Scientist: The target is extracellular globin from Dendryphion nanum: MKCSIFLYFLPLLQARGYPVHQTFALPTTLLTFASLWAGDIGQVTRFLDQAESISPEDFVARATTALAFQLDEFQFKNSLDGFIGQDPLLRAANQTLIGDGTLDMVVDLLEELVKKGKEGIENVKRINEVRCNRILPAVDVYFNAVTASDASFRRLVAARADGCFPRV

The starting minibinder is: MTRRAIARILRASYRRNTRALDRAERAFRSAGDFTEETERQIRSIRRSIRRSYRRMRSSPVFSEVLDEARR

Here is the predicted structure of the unmutated complex.
């Protein structure tokens, strides 16, 4: 029986409004959905980094794949929100991601890439701009909330595209 | 072949999300944490997963791909 970790975790969950009777299963459940969300983020990031080098004949398939992973992000965010969506610490992040429509903006820009093919390549810069400055910082708030639920969890990273970083 | 690959990704994502939720349900039961509230949360999340998959399926970009994969 591993009771010492439970004792540290129970006060943290109560401070965040989580039901006490759910503490034994909740941190692993949160980490599972957050890790799946991070995986989707990474797939979109990989496409954005590779987009200029993808051949015109492969581009639409690759953009459609990235769009599928972008839509899948909503699924894992929604699953997290089902457990922790009432956490006041997530209110501003959820406003950024959903209320301000930033996730939907990325969906729309990726749909344009699918329709236009490589002729729409300027959307890659626009997607990076909203992801780097607004979306991924809000995702970090979610991931930090998840990893704070158990002191043994390693930091979970929302992978940034090369386009997030200033050129020298 | 590209349409089949995309259809596999969309279907696999739906299955992955559903399996993650099933695993969560089993973990709550194992820990003795499966309350009526937890059951309602999981049911609501499962409904949301299905609703989002149906919306994705009805998107003009994906509807042809998903129909092709089901032939």
């Amino acid at each position: 029986m591993k009771c010492s970790i439970f004792l540290y975790f129970l006060p943290l969950l109560q401070a965040r409004g989580y039901p006490v009777h759910q503490t034994f299963a909740l941190p692993t459940t949160l980490l599972t959905f957050a890790s799946l969300w991070a995986g989707d983020i990474g797939q979109v990031t990989r496409f954005l980094d590779q987009a200029e080098s993808i051949s015109p004949e492969d581009f639409v398939a690759r953009a459609t794949t990235a769009l599928a992973f972008q839509l899948d992000e909503f699924q894992f965010k929604n699953s997290l929100d089902g457990f922790i969506g009432q956490d006041p610490l997530l209110r501003a992040a959820n406003q950024t991601l959903i209320g301000d429509g930033t996730l939907d903006m990325v969906v729309d820009l990726l749909e344009e890439l699918v329709k236009k093919g490589k002729e729409g390549i300027e959307n890659v810069k626009r997607i990076n701009e909203v992801r780097c400055n607004r979306i991924l910082p809000a995702v970090d708030v979610y991931f930090n909330a998840v990893t704070a639920s158990d002191a043994s969890f390693r930091r979970l990273v929302a992978a940034r595209a090369d386009g997030c970083f200033p050129r020298v | 072949m590209t349409r089949r690959a995309i259809a596999r990704i969309l279907r696999a994502s739906y299955r992955r999300n559903t399996r993650a939720l099933d695993r969560a349900e089993r973990a709550f039961r194992s820990a003795g944490d499966f309350t009526e509230e937890t059951e309602r949360q999981i049911r609501s999340i499962r409904r949301s997963i299905r609703r989002s998959y149906r919306r994705m399926r009805s998107s003009p970009v994906f509807s042809e791909v998903l129909d092709e994969a089901r032939r």

Colleague: All structures and shifts in binding here are computed, and none is confirmed by measurement.

Scientist: What does I9A+L10R do? In the binder's first helix, Ile9 rests on target Thr65 and Phe69, and Leu10 on target Ala68.

Colleague: It ranks worse than the starting design and has no reliable binding pose. Shrinking one hydrophobic side chain and charging its neighbor may undermine that patch, though either change could be responsible.

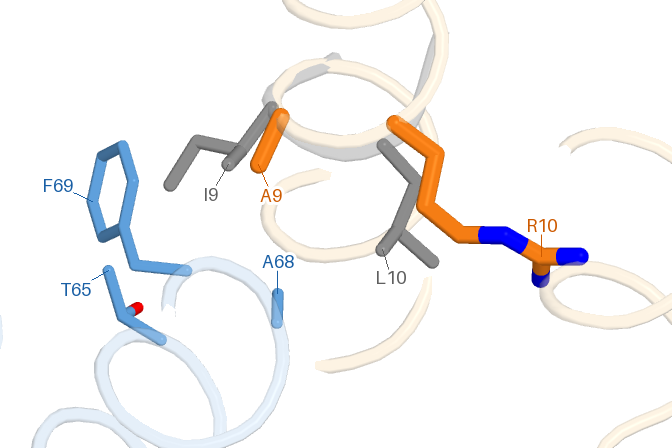
I9A+L10R near target Thr65, Ala68 and Phe69, with old side chains gray, new ones orange and target residues blue. Dashes in these pictures mark polar contacts in a single prediction; the text goes by what most predictions agree on, which may be fewer bonds.

Scientist: And F28Y+A31V, in the same helix? Phe28 touches target Gln22, Ala25, Leu26 and Phe83, while Ala31 has no consistent partner.

Colleague: The calculation disfavors it. Val31 reaches target His21, but Tyr28 loses Leu26 and Phe83. A hydroxyl may suit those nonpolar neighbors poorly, although its effect isn't isolated.

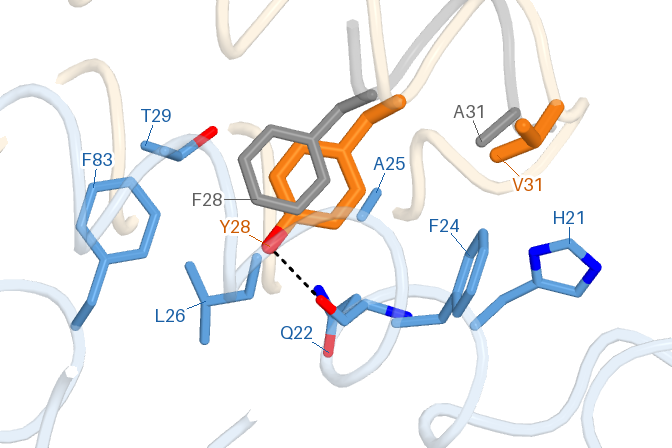
F28Y+A31V near target His21, Gln22, Ala25, Leu26 and Phe83.

Scientist: D33E lengthens a binder loop residue that leans on target Gln22. How does it fare?

Colleague: It is predicted to boost binding and becomes the incumbent. Glu33 hydrogen-bonds to the backbone of target Ala25, probably thanks to its extra methylene. Binder Met1 and Gln41 also pick up target Ala61 and Phe83, respectively.

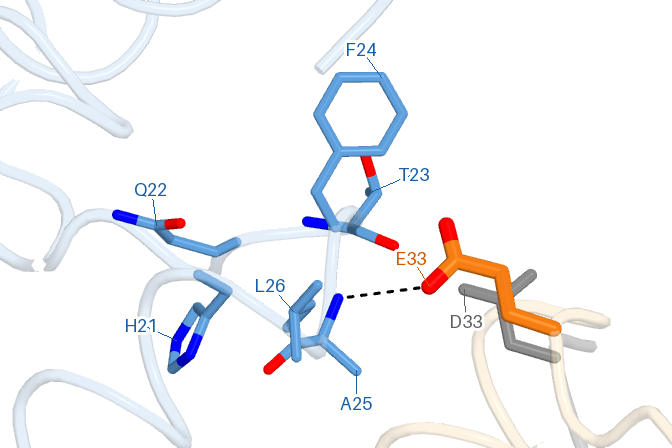
D33E beside target Gln22 and Ala25.

Scientist: What about S52H, where the second helix's Ser52 touches target Gln75?

Colleague: It ranks about level, so the incumbent stays. His52 keeps Gln75 and adds packing and a backbone hydrogen bond with target Leu71, without evident gain.

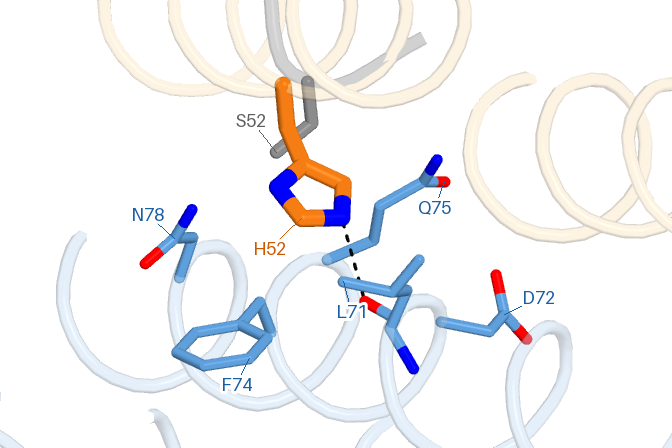
S52H beside target Leu71 and Gln75.

Scientist: I45V+R55K also falls in that helix. Ile45 covers target Ser79, Gly82 and Phe83, and Arg55 has no lasting contact.

Colleague: Predicted binding is essentially unchanged, and neither change is kept. The shorter Val45 misses Phe83, Lys55 stays unengaged, and binder Met56 leaves target Leu71. Those contacts appear dispensable here.

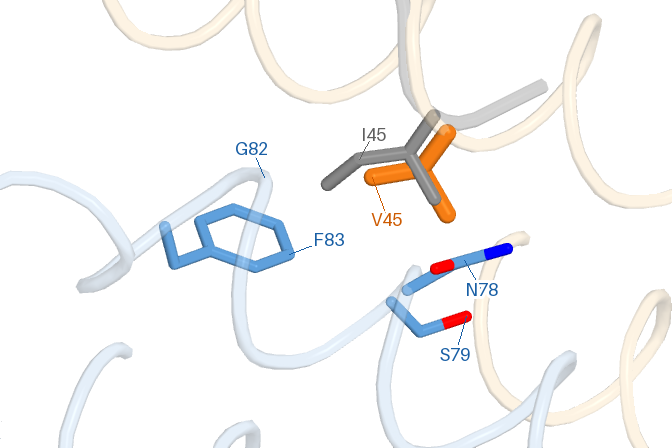
I45V beside target Ser79, Gly82 and Phe83.

Scientist: And N17F? Asn17, in the first helix, hydrogen-bonds to target Gln75 and Ser79 and lies against Phe76.

Colleague: That mutant comes out behind in the prediction. Phe17 meets target Asp72, Gln75 and Phe76 but cannot make those hydrogen bonds, and binder Arg16 loses its salt bridge to Asp72. The ring may be too bulky for this partly polar spot.

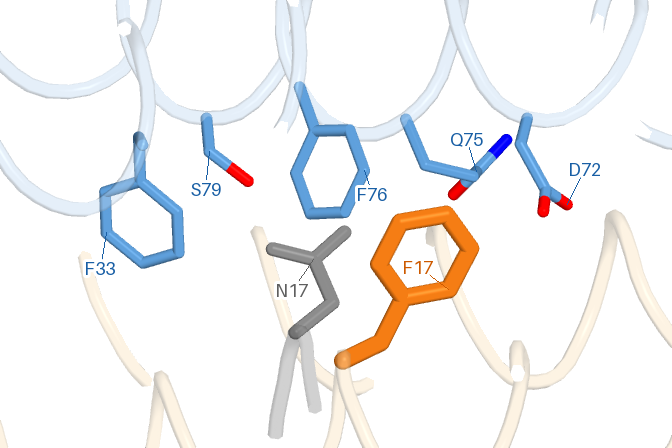
N17F among target Asp72, Gln75, Phe76 and Ser79.

Scientist: Along that helix, A20I+A24E replaces alanines facing target Phe33 and Thr29, respectively. What happens?

Colleague: It is predicted to diminish binding. Ile20 keeps Phe33, and Glu24 touches target Ala25 and hydrogen-bonds to Thr29, but the pose moves. Binder Arg16 loses target Asp72, and binder Phe28 loses target Phe83. Perhaps larger side chains keep the helix from seating closely.

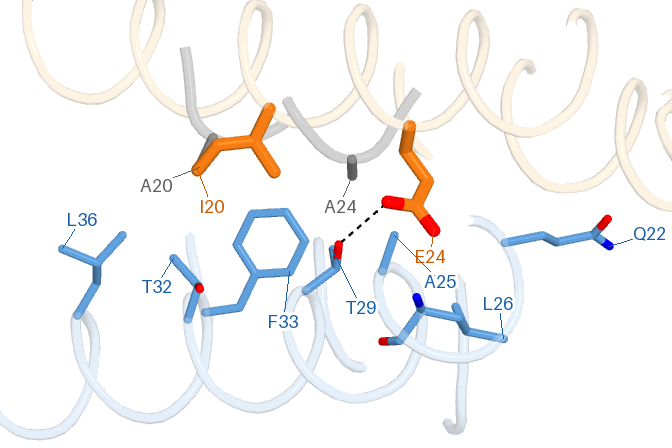
A20I+A24E facing target Ala25, Thr29 and Phe33.

Scientist: What of M1L+N17H? The binder's terminal Met1 touches target Ala61, and Asn17 still engages target Gln75, Phe76 and Ser79.

Colleague: The calculation favors it, making it the incumbent. Leu1 finds no regular partner, while His17 contacts target Phe33, Gln75 and Phe76 and hydrogen-bonds to Ser79. A compact polar ring plausibly supplies both packing and bonding, but the credit can't be divided between the changes.

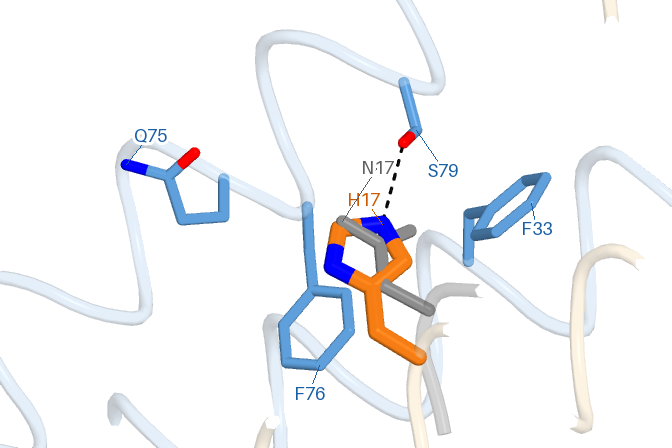
N17H among target Phe33, Gln75, Phe76 and Ser79.

Scientist: How about S52H+S59N? Ser52 now touches and hydrogen-bonds to target Gln75, and Ser59, in the following loop, holds nothing consistently.

Colleague: This pair comes out ahead in the prediction and is carried forward. His52 rests on Gln75, and Asn59 grazes target Leu71 and Glu111. Binder Ser48 and Ile49 also engage Gln75, and binder Met56 reaches target Ala68. Since S52H alone was neutral on an earlier incumbent, Asn59 or the combination may be responsible.

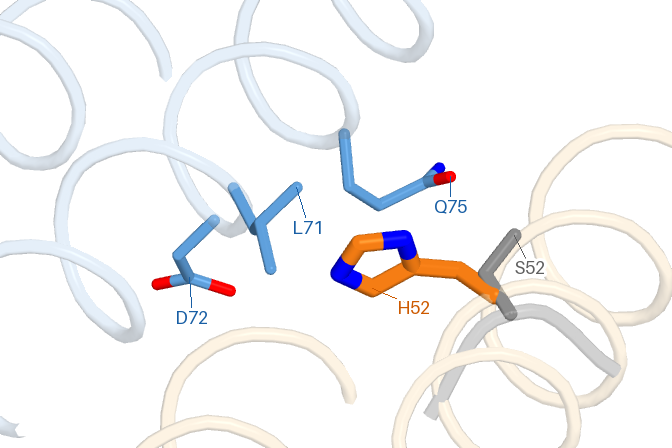
S52H near target Leu71, Asp72 and Gln75.

Scientist: R16K alters the first helix, where Arg16 touches target Leu36 and forms salt bridges with Asp40 and Asp72.

Colleague: The prediction is roughly a tie, and Arg16 stays. Lys16 retains only Leu36, and binder Leu21 and Tyr53 lose target Phe33 and Asp72, respectively. The contacts don't explain why this costs so little.

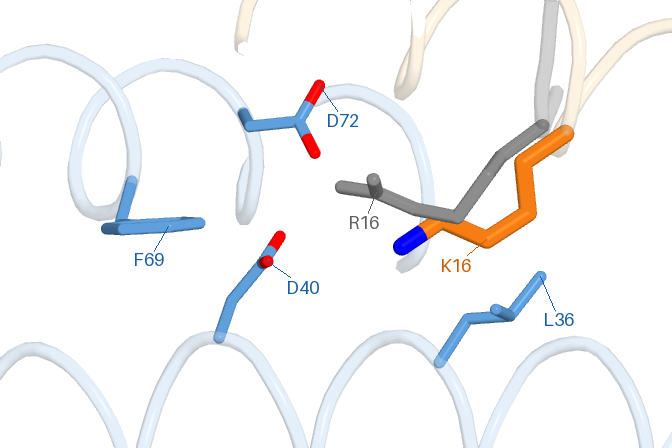
R16K near target Leu36, Asp40 and Asp72.

Scientist: And A20L+E33F? Ala20 sits against target Phe33, while the binder's Glu33 bonds to the backbone of target Ala25.

Colleague: It ranks far worse. Leu20 contacts target Thr32 and Leu36 instead, and the binder's new Phe33 trades the hydrogen bond for contact with target His21. Binder Arg16 also loses target Asp40. Crowding at position 20, the missing bond, or both could be responsible.

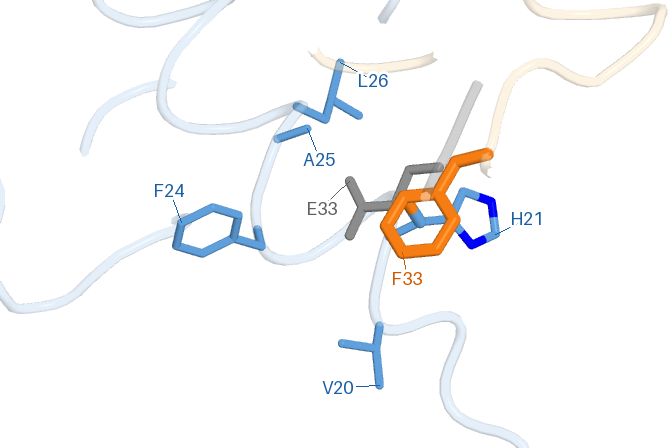
E33F near target His21 and Ala25.

Scientist: What does H17Y do? His17 currently lies against target Gln75 and Phe76, bonding to the latter's backbone.

Colleague: It is disfavored by the calculation. Tyr17 touches target Phe33, Gln75 and Phe76 and hydrogen-bonds to Ser79 and the Gln75 backbone, but binder Ile45 and Ile49 lose target Gly82 and Gln75, respectively. As with phenylalanine, the larger ring may disturb its neighbors.

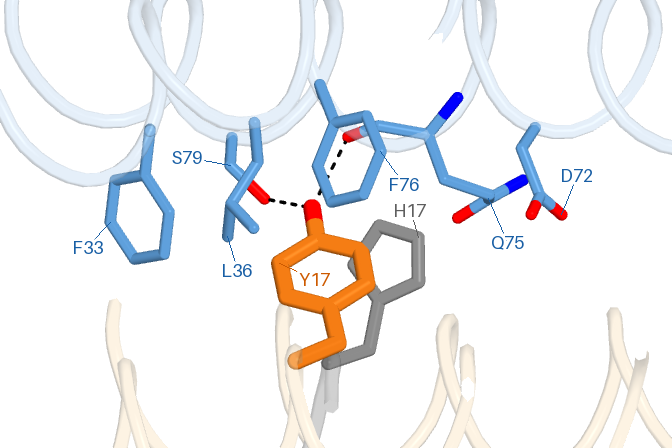
H17Y among target Phe33, Gln75, Phe76 and Ser79.

Scientist: Consider S44A+V61P. Ser44, in the second helix, has no stable contact, and Val61, in the third, touches target Leu67.

Colleague: The mutant falls behind in the prediction. Ala44 remains unengaged, and Pro61 contacts target Thr64, Leu67 and Val114, while binder Ile49 loses target Gln75. Proline's rigid backbone might reposition the helix, though this pair can't establish that.

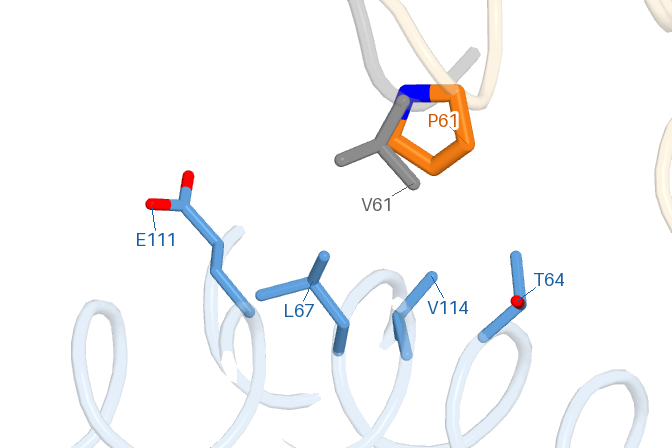
V61P near target Thr64, Leu67 and Val114.

Scientist: L21E puts a charge in the first helix, where Leu21 meets target Phe33. What follows?

Colleague: It ranks better and takes over as the incumbent. Glu21 keeps Phe33 and adds a hydrogen bond to target Ser79, so its methylenes probably provide packing while its carboxylate finds a polar partner. Nearby, binder Arg16 gains target Phe76, and binder His17 bonds to target Asp72.

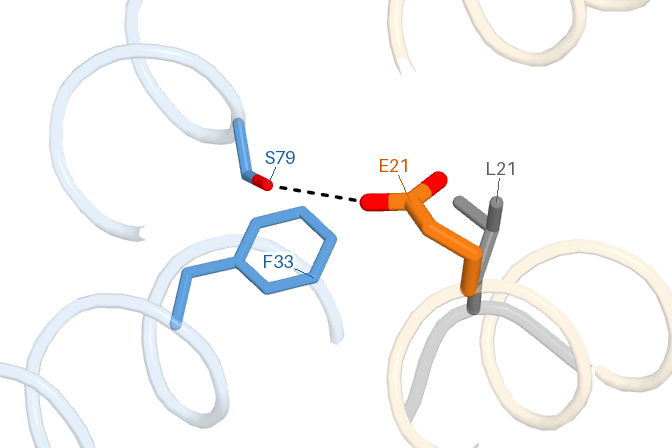
L21E beside target Phe33 and Ser79.

Scientist: And V61P by itself? Val61 now contacts target Leu67, Glu111 and Val114.

Colleague: It is predicted to diminish binding sharply. Pro61 only brushes Val114, and binder Asn59 loses a hydrogen bond to target Glu111. Both mutants with this proline suggest that it distorts the start of the third helix.

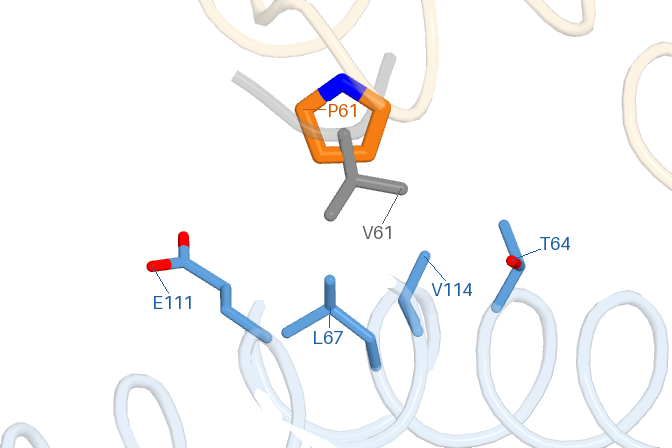
V61P near target Leu67, Glu111 and Val114.

Scientist: How does R16K fare on this incumbent, with Arg16 bridging target Asp40 and Asp72 and touching Phe76?

Colleague: Here it ranks worse. Lys16 keeps all those partners and adds target Leu36, so the contacts offer no explanation. Given the earlier tie, arginine's advantage seems to depend on its surroundings.

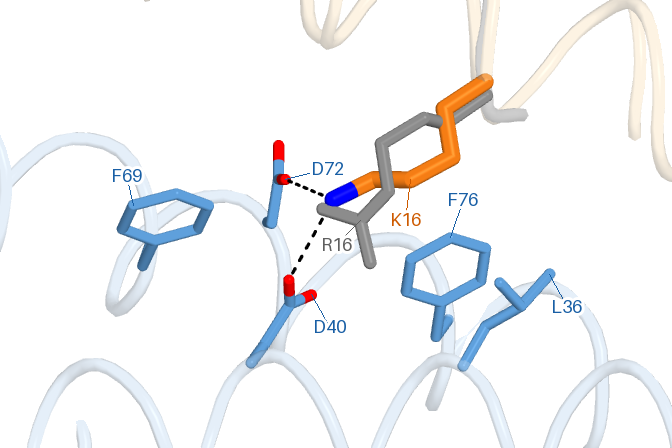
R16K among target Leu36, Asp40, Asp72 and Phe76.

Scientist: What about I42Y? Ile42, in the second helix, makes only glancing contact with target Phe83.

Colleague: The calculation strongly disfavors it. Tyr42 does settle against Phe83, which doesn't account for the drop. The larger ring might disrupt the binder's own helix packing.

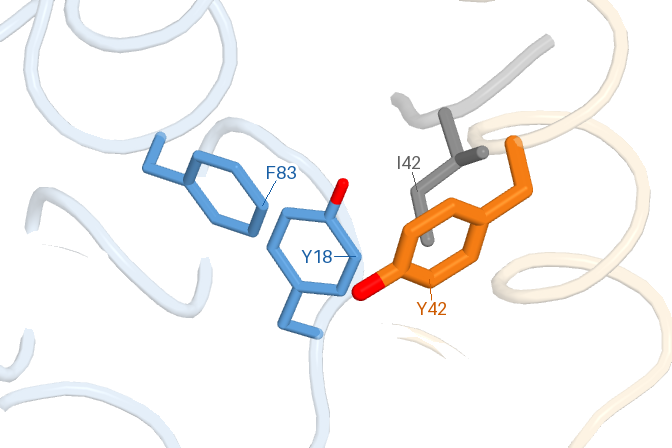
I42Y near target Tyr18 and Phe83.

Scientist: And P60N? Pro60 opens the third helix and just skims target Glu111.

Colleague: It comes out far behind in the prediction. Asn60 has no persistent contact, and binder Asn59 and Glu21 lose their hydrogen bonds to target Glu111 and Ser79, respectively. Proline here probably shapes the turn that positions Asn59.

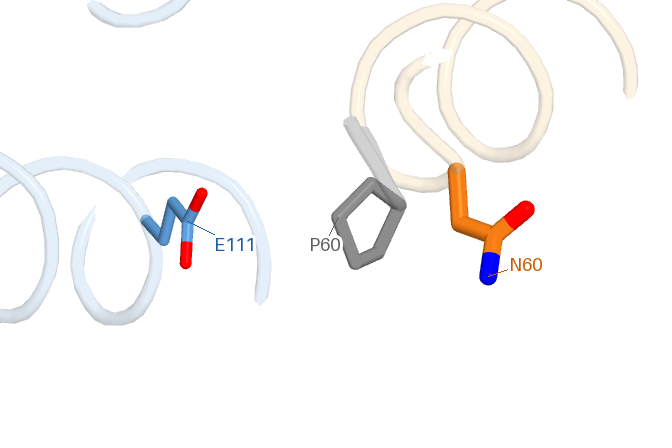
P60N near target Glu111.

Scientist: Which design is best overall?

Colleague: The one carrying M1L+N17H+L21E+D33E+S52H+S59N, which ranks far better than the start and has a confidently predicted interface: LTRRAIARILRASYRRHTRAEDRAERAFRSAGEFTEETERQIRSIRRSIRRHYRRMRSNPVFSEVLDEARR

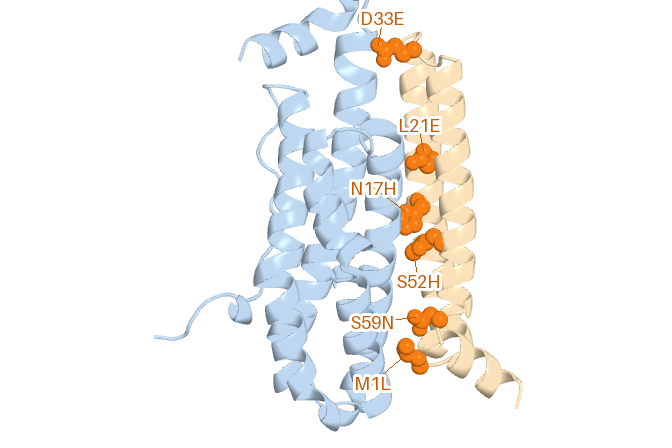
The final complex, with the target pale blue, the binder pale orange and side chains that differ from the start as orange spheres.

Scientist: What does this target want from a binder?

Colleague: The predictions favor hydrophobic packing around a polar center. Binder Phe28 and Ile45 cover target Phe83 and its surroundings, while binder Met56, Val61 and Phe62 share the patch around target Leu67, Ala68 and Leu71.

Between these, the favored binder has Arg16 pairing with target Asp40 and Asp72, a compact polar ring at 17 against target Gln75 and Phe76, and Glu21 spanning target Phe33 and Ser79. Binder Ser48, Ile49 and His52 gather around target Gln75, and binder Asn59 bonds to target Glu111. Glutamate beats aspartate at binder position 33, although its backbone bond is absent from the final model.

On the binder, the calculations advise against larger rings at 17, tyrosine at 42, proline at 61 and asparagine in place of Pro60. More tentatively, from paired changes, they favor keeping 9, 10 and 28 hydrophobic and 20 and 24 small.